Questions of fit between an antibody and Binder of sperm protein homolog 1

A phenylalanine on a target loop, next to a valine and close to a run of acidic residues, is the landmark of this site on Binder of sperm protein homolog 1 from Boreoeutheria. The binder is an antibody Fv. Nothing here comes from a binding experiment: every structure and outcome is a prediction.

Target sequence: MAQPLDFLLVSICLFHSLFSFQVEDYYAPTIESLIRNPETEDGACVFPFLYRSEIFYDCVNFNLKHKWCSLNKTYQGYWKYCALSDYAPCAFPFWYRHMIYWDCTEDGEVFGKKWCSLTPNYNKDQVWKYCIE

Starting design: VH: DVQLQESGPSLVKPSQTLSLTCSVTGDSITSDYWSWIRKFPGNRLEYMGYVSYDGDTAYNPSLKSRISITRDTSKNQYYLDLNSVTTEDTATYYCANGGFEYWGQGTLVTVSA VL: DIVLTQSPATLSVTPGNSVSLSCRASQSIEEALHWYQQKSHESPRLLIKYATELLSGIPSRFSGSGSGTDFTLSINSVETEDFGMYFCQQVSPFTVTFGGGTKLEIK

Co-folded model of the target and the binder:
Amino acid sequence: MAQPLDFLLVSICLFHSLFSFQVEDYYAPTIESLIRNPETEDGACVFPFLYRSEIFYDCVNFNLKHKWCSLNKTYQGYWKYCALSDYAPCAFPFWYRHMIYWDCTEDGEVFGKKWCSLTPNYNKDQVWKYCIE
Amino acid sequence: DVQLQESGPSLVKPSQTLSLTCSVTGDSITSDYWSWIRKFPGNRLEYMGYVSYDGDTAYNPSLKSRISITRDTSKNQYYLDLNSVTTEDTATYYCANGGFEYWGQGTLVTVSA
Amino acid sequence: DIVLTQSPATLSVTPGNSVSLSCRASQSIEEALHWYQQKSHESPRLLIKYATELLSGIPSRFSGSGSGTDFTLSINSVETEDFGMYFCQQVSPFTVTFGGGTKLEIK
Repeated sequence: MAQPLDFLLVSICLFHSLFSFQVEDYYAPTIESLIRNPETEDGACVFPFLYRSEIFYDCVNFNLKHKWCSLNKTYQGYWKYCALSDYAPCAFPFWYRHMIYWDCTEDGEVFGKKWCSLTPNYNKDQVWKYCIE
Repeated sequence: DVQLQESGPSLVKPSQTLSLTCSVTGDSITSDYWSWIRKFPGNRLEYMGYVSYDGDTAYNPSLKSRISITRDTSKNQYYLDLNSVTTEDTATYYCANGGFEYWGQGTLVTVSA
Repeated sequence: DIVLTQSPATLSVTPGNSVSLSCRASQSIEEALHWYQQKSHESPRLLIKYATELLSGIPSRFSGSGSGTDFTLSINSVETEDFGMYFCQQVSPFTVTFGGGTKLEIK
């Protein structure tokens, strides 16, 4: 029958499995997770940040009323809602097609709205935002 | 008061070039983006590409080897050329401005032998 | 490339009832999502730009919501003239794509 040593080893494995499942539960600032991971009072947004295996270059919204950001390069449960000053700035200068842009541009935006890249190389990263008018 | 109208053949043979004209009235083609869009049987829309206010073009990557969009500012017209057509290119072709508020009525182009 | 997935593919509704049409983007596109209606034998008509901005002349029973990846077109009290195809569209610098469409038909 099972020896005391075998029982202990099984218990350790189950303990590790439970920790793994709990870590996934704490990664999301969603309606369900707001109680477990309250907003952090102090801190600055870190861009880019990793959340659920995806990289984000600005404040994001996952079914919340307001956009939020991670306070760490890899999201570890520390977050805040974004104020206007927390949004990522334009990455000037930036490469788009064969041009360098030092300001917001309408080029390539068929509705004619001004935009900028959030990285120096739009052709590679294709991460952008509309400029405030 | 901005109006767009497509014109060109309604029947094209396989392997030929499909050529369409969009005539614009009520605005200058140098003041906006000008697009081509097509609708396949089965109601799927495909964005084909544009020519911009300064003459630059951008094309859907799936069409890049076969498509050319050009313009003639003196006639206030822009054009679609689609090379090496097959029956899968049978569609209604639309022209539209950059903000997509103004569309042509569309022209059905059938590709068959 | 950004893929737009519209659901359902077909939506049957009795006039007077309200409906919601879904469009999901494969990556965040902020509010760069636009909605079109196309009736039989007509050109597409822009209804809503930038997810929520209703164009002049479009009935107030149409509204849009969402940002990032999940977008909704709502029609409050559907009228017989509303039946047809509905498309979402994303616009980003250098790329424009359409969703596959939702057919709104009479139940």

Binder residues carry H: for the heavy chain or L: for the light chain, and target residues have no prefix. Numbering is sequential along each chain and follows no antibody scheme. Each trial is made on, and compared with, the working design, meaning the best so far.

1. What follows from the replacements H:Y33H and H:G99D? In CDR-H1, H:Y33 hydrogen-bonds to the backbone of E106 and G108 and lies against G108, E109 and V110. In CDR-H3, H:G99 only grazes V110 and F111. Result: Predicted affinity falls, and the pair is dropped. The variant has no reliable binding pose. Histidine may be too short for the tyrosine's bonds, and aspartate may be unwelcome near an acidic loop, but the two effects cannot be separated.

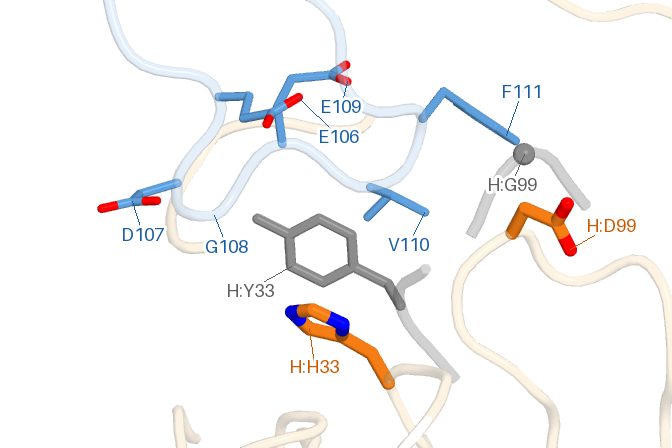
H:Y33H and H:G99D beside target residues E106 to F111, with old side chains gray, new ones orange and the target's residues blue. Here and below, any dashes link polar atoms that lie close in one sampled model; the description keeps to bonds found in a majority of the models.

2. How does H:Y33F fare together with L:P93M? H:Y33 bonds to the backbone of E106 and G108, while L:P93 in CDR-L3 nestles among Y96, W115, Y122 and W128. Result: The variant is expected to be a weaker binder and is set aside. Its placement is uncertain. Phenylalanine lacks the hydrogen-bonding hydroxyl, and methionine trades a compact ring for a flexible chain; either could be responsible.

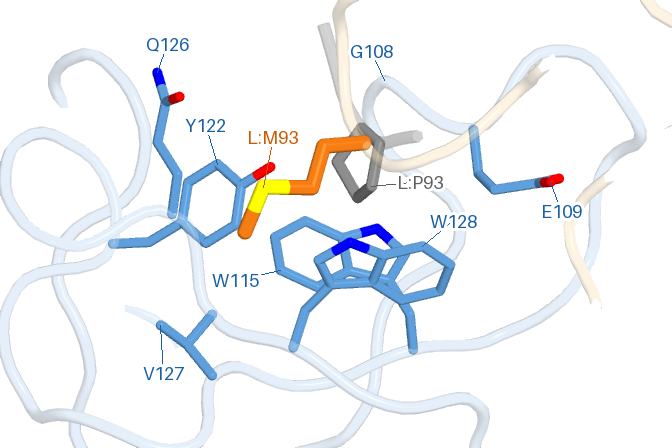
L:P93M laid onto the earlier design's pose, near W115, Y122 and W128.

3. What does L:S28Y do in CDR-L1, where the serine has no lasting contact with the target? Result: Predicted affinity rises sharply, and L:Y28 enters the working design. The tyrosine rests against F56, V60 and F62 and hydrogen-bonds to the backbone of N61, while its own backbone bonds to E54. Framework residue L:S67 gains bonds to N61 and N63, and L:E30 is no longer close to the like charge of D58. The ring probably covers a hydrophobic patch that serine cannot reach.

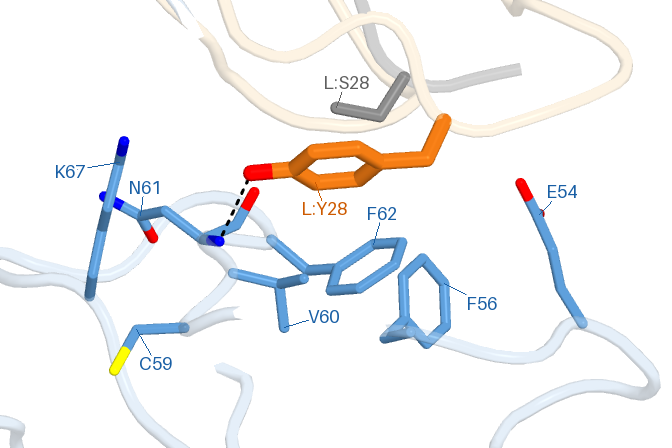
L:S28Y with E54, F56, V60, N61 and F62.

4. Does L:S92N matter in CDR-L3, where the serine lies against W128? Result: The replacement is predicted to be neutral, so serine stays. Asparagine forms a hydrogen bond to Y122 but gives up the contact with W128, and the two changes may roughly cancel.

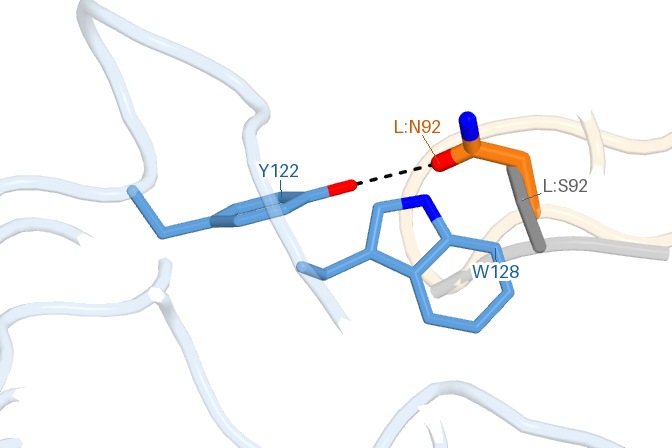
L:S92N with Y122 and W128.

5. What happens with L:P93Q alone? The proline touches Y96, W115 and W128, and its backbone hydrogen-bonds to Y96. Result: The modelled interface deteriorates severely, and proline is kept. No dependable pose emerges. A flexible, polar side chain probably suits these aromatic surroundings poorly, and CDR-L3 also loses the restraint that proline places on its backbone.

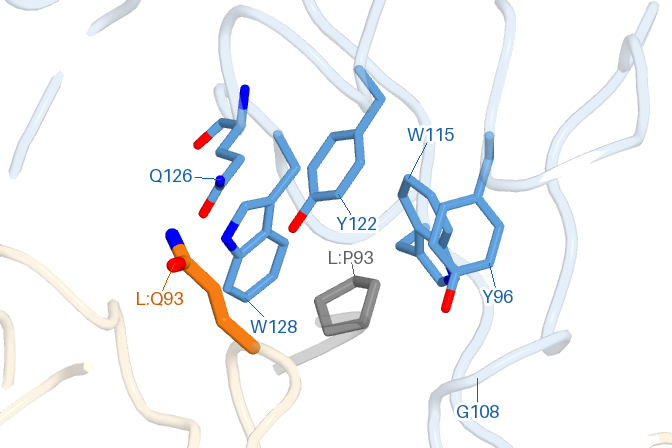
L:P93Q laid onto the earlier design's pose, among Y96, W115, Y122 and W128.

6. What is the effect of L:Y50M in CDR-L2, where the tyrosine lies against F111, K113 and Y130? Result: This is predicted to be strongly deleterious, and tyrosine stays. The complex cannot be modelled with confidence. Methionine is hydrophobic, but it presumably cannot replace the flat face that a ring offers to two aromatic residues and a lysine.

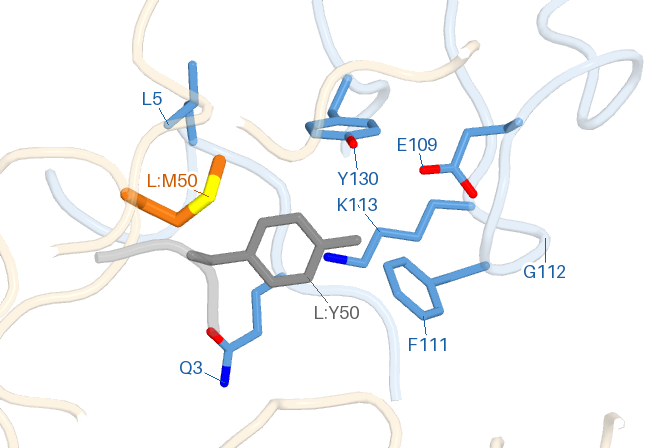
L:Y50M near F111, K113 and Y130.

7. How do H:G98I and L:Q27N perform as a pair? H:G98 in CDR-H3 just brushes V110 and F111, and L:Q27 in CDR-L1 scarcely meets E54. Result: The pair is inferior by the score and is not retained. H:I98 now contacts V110, and L:N27 contacts E54. L:E31 gains a salt bridge with K113, L:L46 reaches F111 and L:Y50 reaches E109. However, H:Y33 loses its bond to E106, and both H:Y33 and H:Y50 lose V110. The added bulk may displace the target loop from these tyrosines, though neither replacement is tested alone.

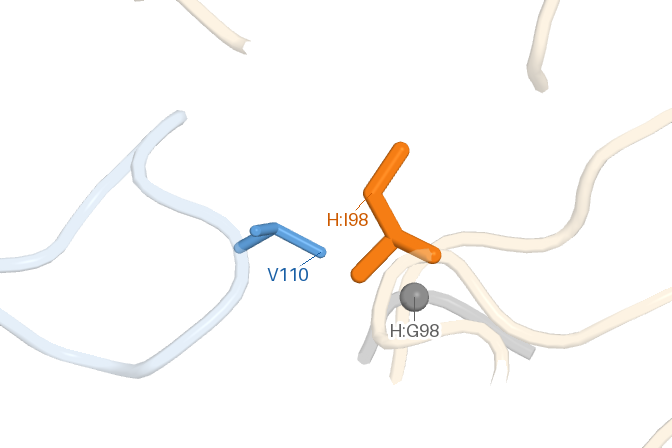
H:G98I beside V110, with the old binder laid onto the new pose.

8. What comes of H:T57D in CDR-H2, where the threonine's backbone hydrogen-bonds to R97? Result: Predicted affinity holds about level, and the working design is unchanged. Aspartate keeps the backbone bond but forms no salt bridge with the arginine, so its charge appears to go unused.

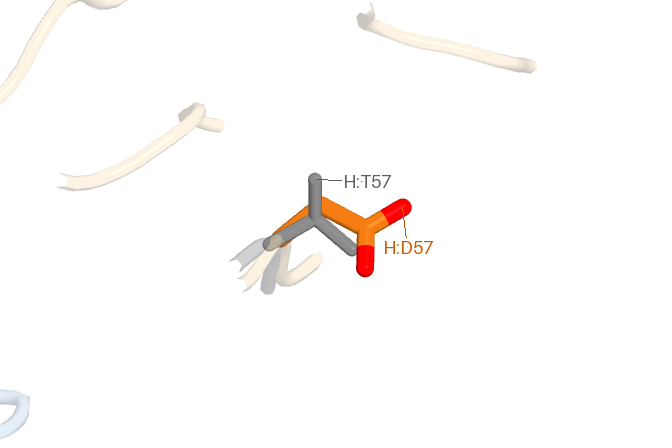
H:T57D, with no target residue close enough to be drawn.

9. And what of H:T57L, which puts a hydrophobic side chain at that same backbone contact with R97? Result: The modelled interface is essentially unchanged, and threonine remains. Leucine preserves the bond too. With polar, acidic and hydrophobic residues performing alike, this position seems to contribute through its main chain.

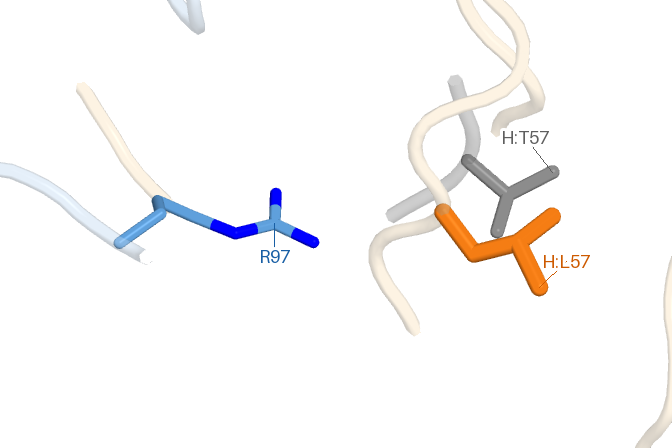
H:T57L beside R97.

10. What do L:A32F and L:H34V do together in CDR-L1? The alanine sits against W128 and Y130, and the histidine against F111. Result: A weaker binder is expected, so both original residues stay. L:F32 touches Y130 but not W128, and L:V34 makes no consistent contact. L:Y50 also loses F111 and Y130, and L:V91 loses V110. Crowding at position 32, a gap at position 34, or both could loosen this region.

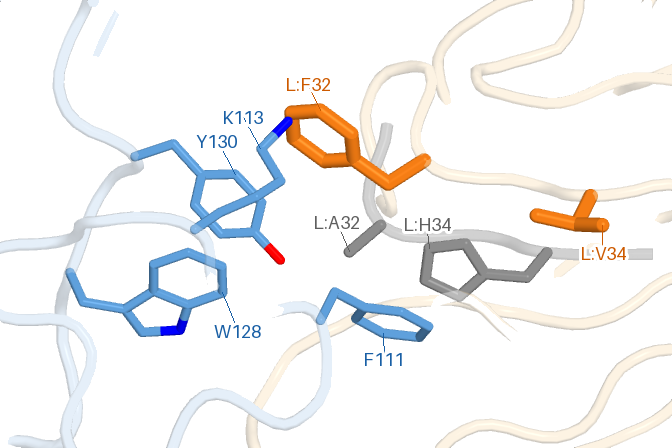
L:A32F and L:H34V with F111, K113, W128 and Y130.

11. How does the interface respond to L:F94P in CDR-L3, where the phenylalanine currently lies against Y122 and Q126? Result: The modelled interface improves, and L:P94 joins the working design. The proline rests on Y96, neighbouring L:P93 gains G108 and E109, and L:V91 gains E109. L:E30 loses its packing against K67, and L:G68 a backbone bond to N61. A second consecutive proline may hold CDR-L3 in a shape that fits the target more closely.

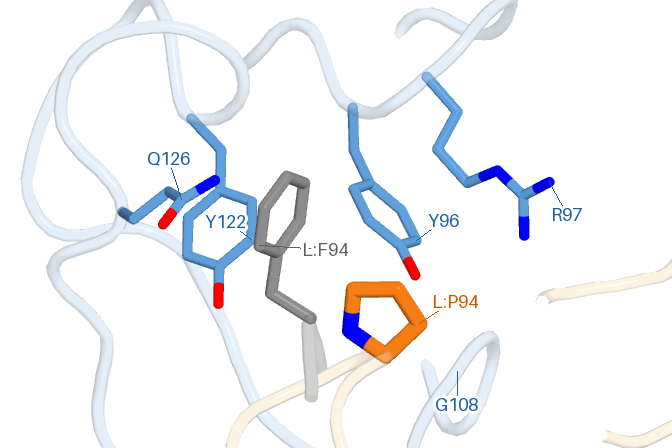
L:F94P with Y96, Y122 and Q126.

12. What follows when H:D56N accompanies L:P93N? H:D56 in CDR-H2 forms a salt bridge with R97. L:P93 now touches G108, E109, W115 and W128, and its backbone bonds to Y122. Result: Predicted affinity falls steeply, and neither is adopted. The pose is unreliable. Losing proline could suffice, judging by trial 5, so the value of the salt bridge remains unknown.

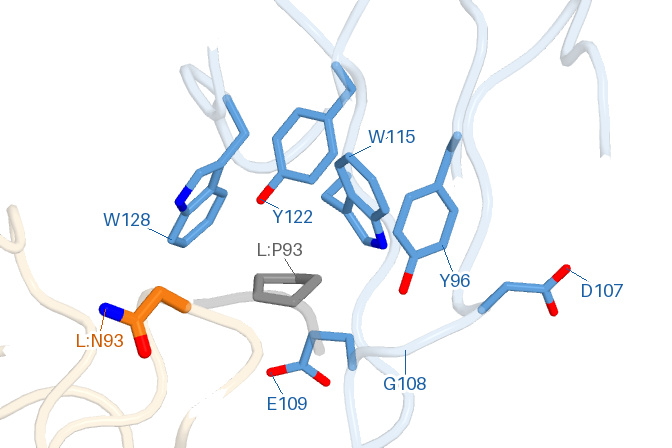
L:P93N laid onto the earlier design's pose, near G108, E109, W115, Y122 and W128.

13. What does the reversion L:Y28S do in the present design? The tyrosine covers F56, V60 and F62 and hydrogen-bonds with E54 and N61. Result: The reversion is predicted to be deleterious, and tyrosine is retained. Serine again has no stable contact, L:S67 loses its bonds to N61 and N63, and L:E30 is once more near D58. This mirrors trial 3 and suggests that the tyrosine also helps position its neighbours.

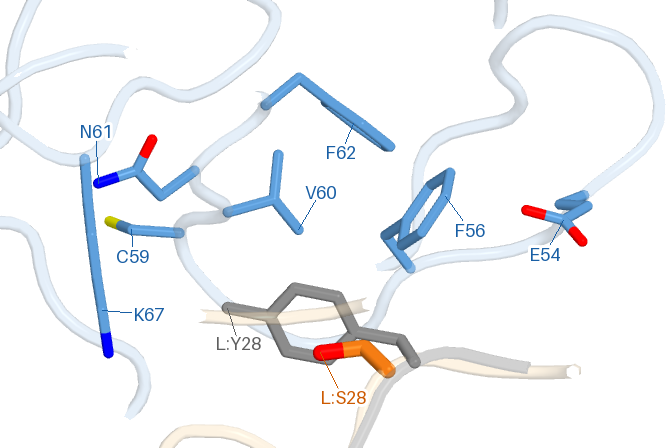
L:Y28S with E54, F56, V60, N61 and F62.

14. How does H:G99R fare with L:S92A? The glycine now shares a backbone-to-backbone hydrogen bond with V110, and the serine touches W128. Result: The pair is predicted to be beneficial, and both are carried forward. H:R99 keeps the backbone bond and adds contact with F111, while L:A92 still touches W128. L:E30 reaches Y130, L:L46 reaches F111 and L:Y50 bonds to E109, although L:V91 loses E109. Arginine's long chain may help bury F111, and alanine may suit the tryptophan face, but neither can be credited alone.

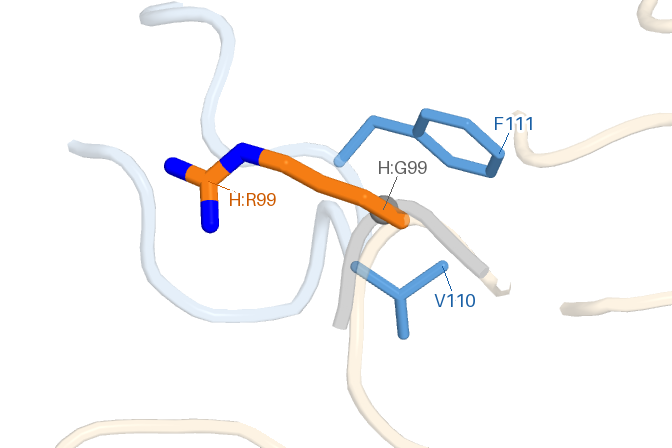
H:G99R with V110 and F111.

15. What is the effect of H:F100I in CDR-H3, where the ring lies against V110 and F111? Result: Predicted affinity scarcely moves, and phenylalanine stays. Isoleucine retains F111 but not V110, and H:R99 loses its backbone bond to V110. The contacts do not explain why these losses cost so little.

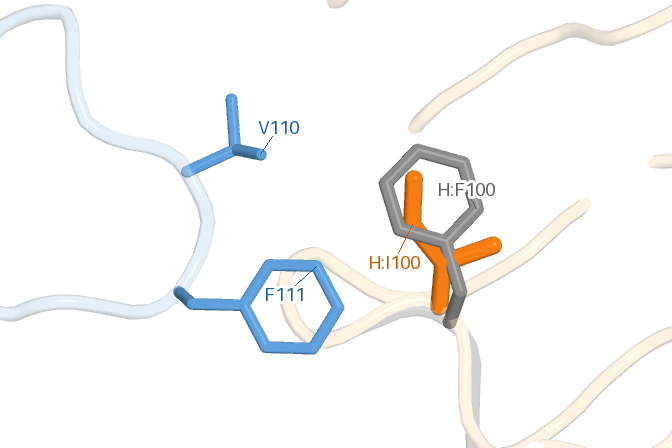
H:F100I with V110 and F111.

16. What happens with L:P94I, at the proline that rests on Y96? Result: The variant is expected to be a much weaker binder, and proline is kept. Isoleucine touches Y96 and Y122 and makes a backbone bond to Y96; L:P93 also packs against Y122, and L:G68 regains N61. Yet H:Y33 loses E106 and E109, and H:R99 loses its bond to V110. The local gains seem to come with a shift that weakens the heavy chain's hold on the target loop.

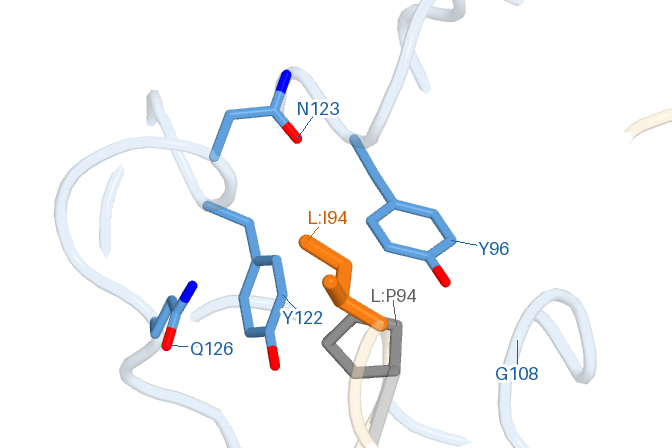
L:P94I with Y96, Y122 and Q126.

The best design overall comes from trial 14 and carries L:S28Y, L:F94P, H:G99R and L:S92A. Its interface is modelled with confidence, and it is predicted to be a far stronger binder than the starting design.

Final design: VH: DVQLQESGPSLVKPSQTLSLTCSVTGDSITSDYWSWIRKFPGNRLEYMGYVSYDGDTAYNPSLKSRISITRDTSKNQYYLDLNSVTTEDTATYYCANGRFEYWGQGTLVTVSA VL: DIVLTQSPATLSVTPGNSVSLSCRASQYIEEALHWYQQKSHESPRLLIKYATELLSGIPSRFSGSGSGTDFTLSINSVETEDFGMYFCQQVAPPTVTFGGGTKLEIK

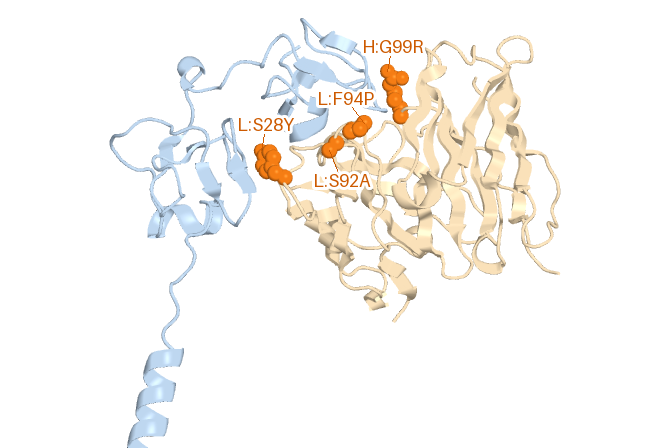
The whole final complex, with the target pale blue, the binder pale orange and the side chains that differ from the start as orange spheres.

What does this target want from a binder? The predictions favor enclosing V110 and F111 with aromatic and hydrophobic side chains from both chains, while H:Y33 bonds to the backbone of E106 and G108. Single replacements give the clearest support to tyrosine at L:28 over F56, V60 and F62, tyrosine at L:50 against F111 and K113, and prolines at L:93 and L:94 beside W115, W128 and Y96. Arginine at H:99 and alanine at L:92 are favored as a pair. There is latitude at H:57, which bonds through its backbone, and H:100 accepts phenylalanine or isoleucine.

The predictions argue against giving up either proline or either of those light-chain tyrosines. On evidence from paired replacements only, they also discourage altering H:Y33, putting aspartate at H:99, enlarging H:G98 or L:A32, and shrinking L:H34. New local contacts are a poor bargain in these models when they cost the hold on the loop from E106 to F111.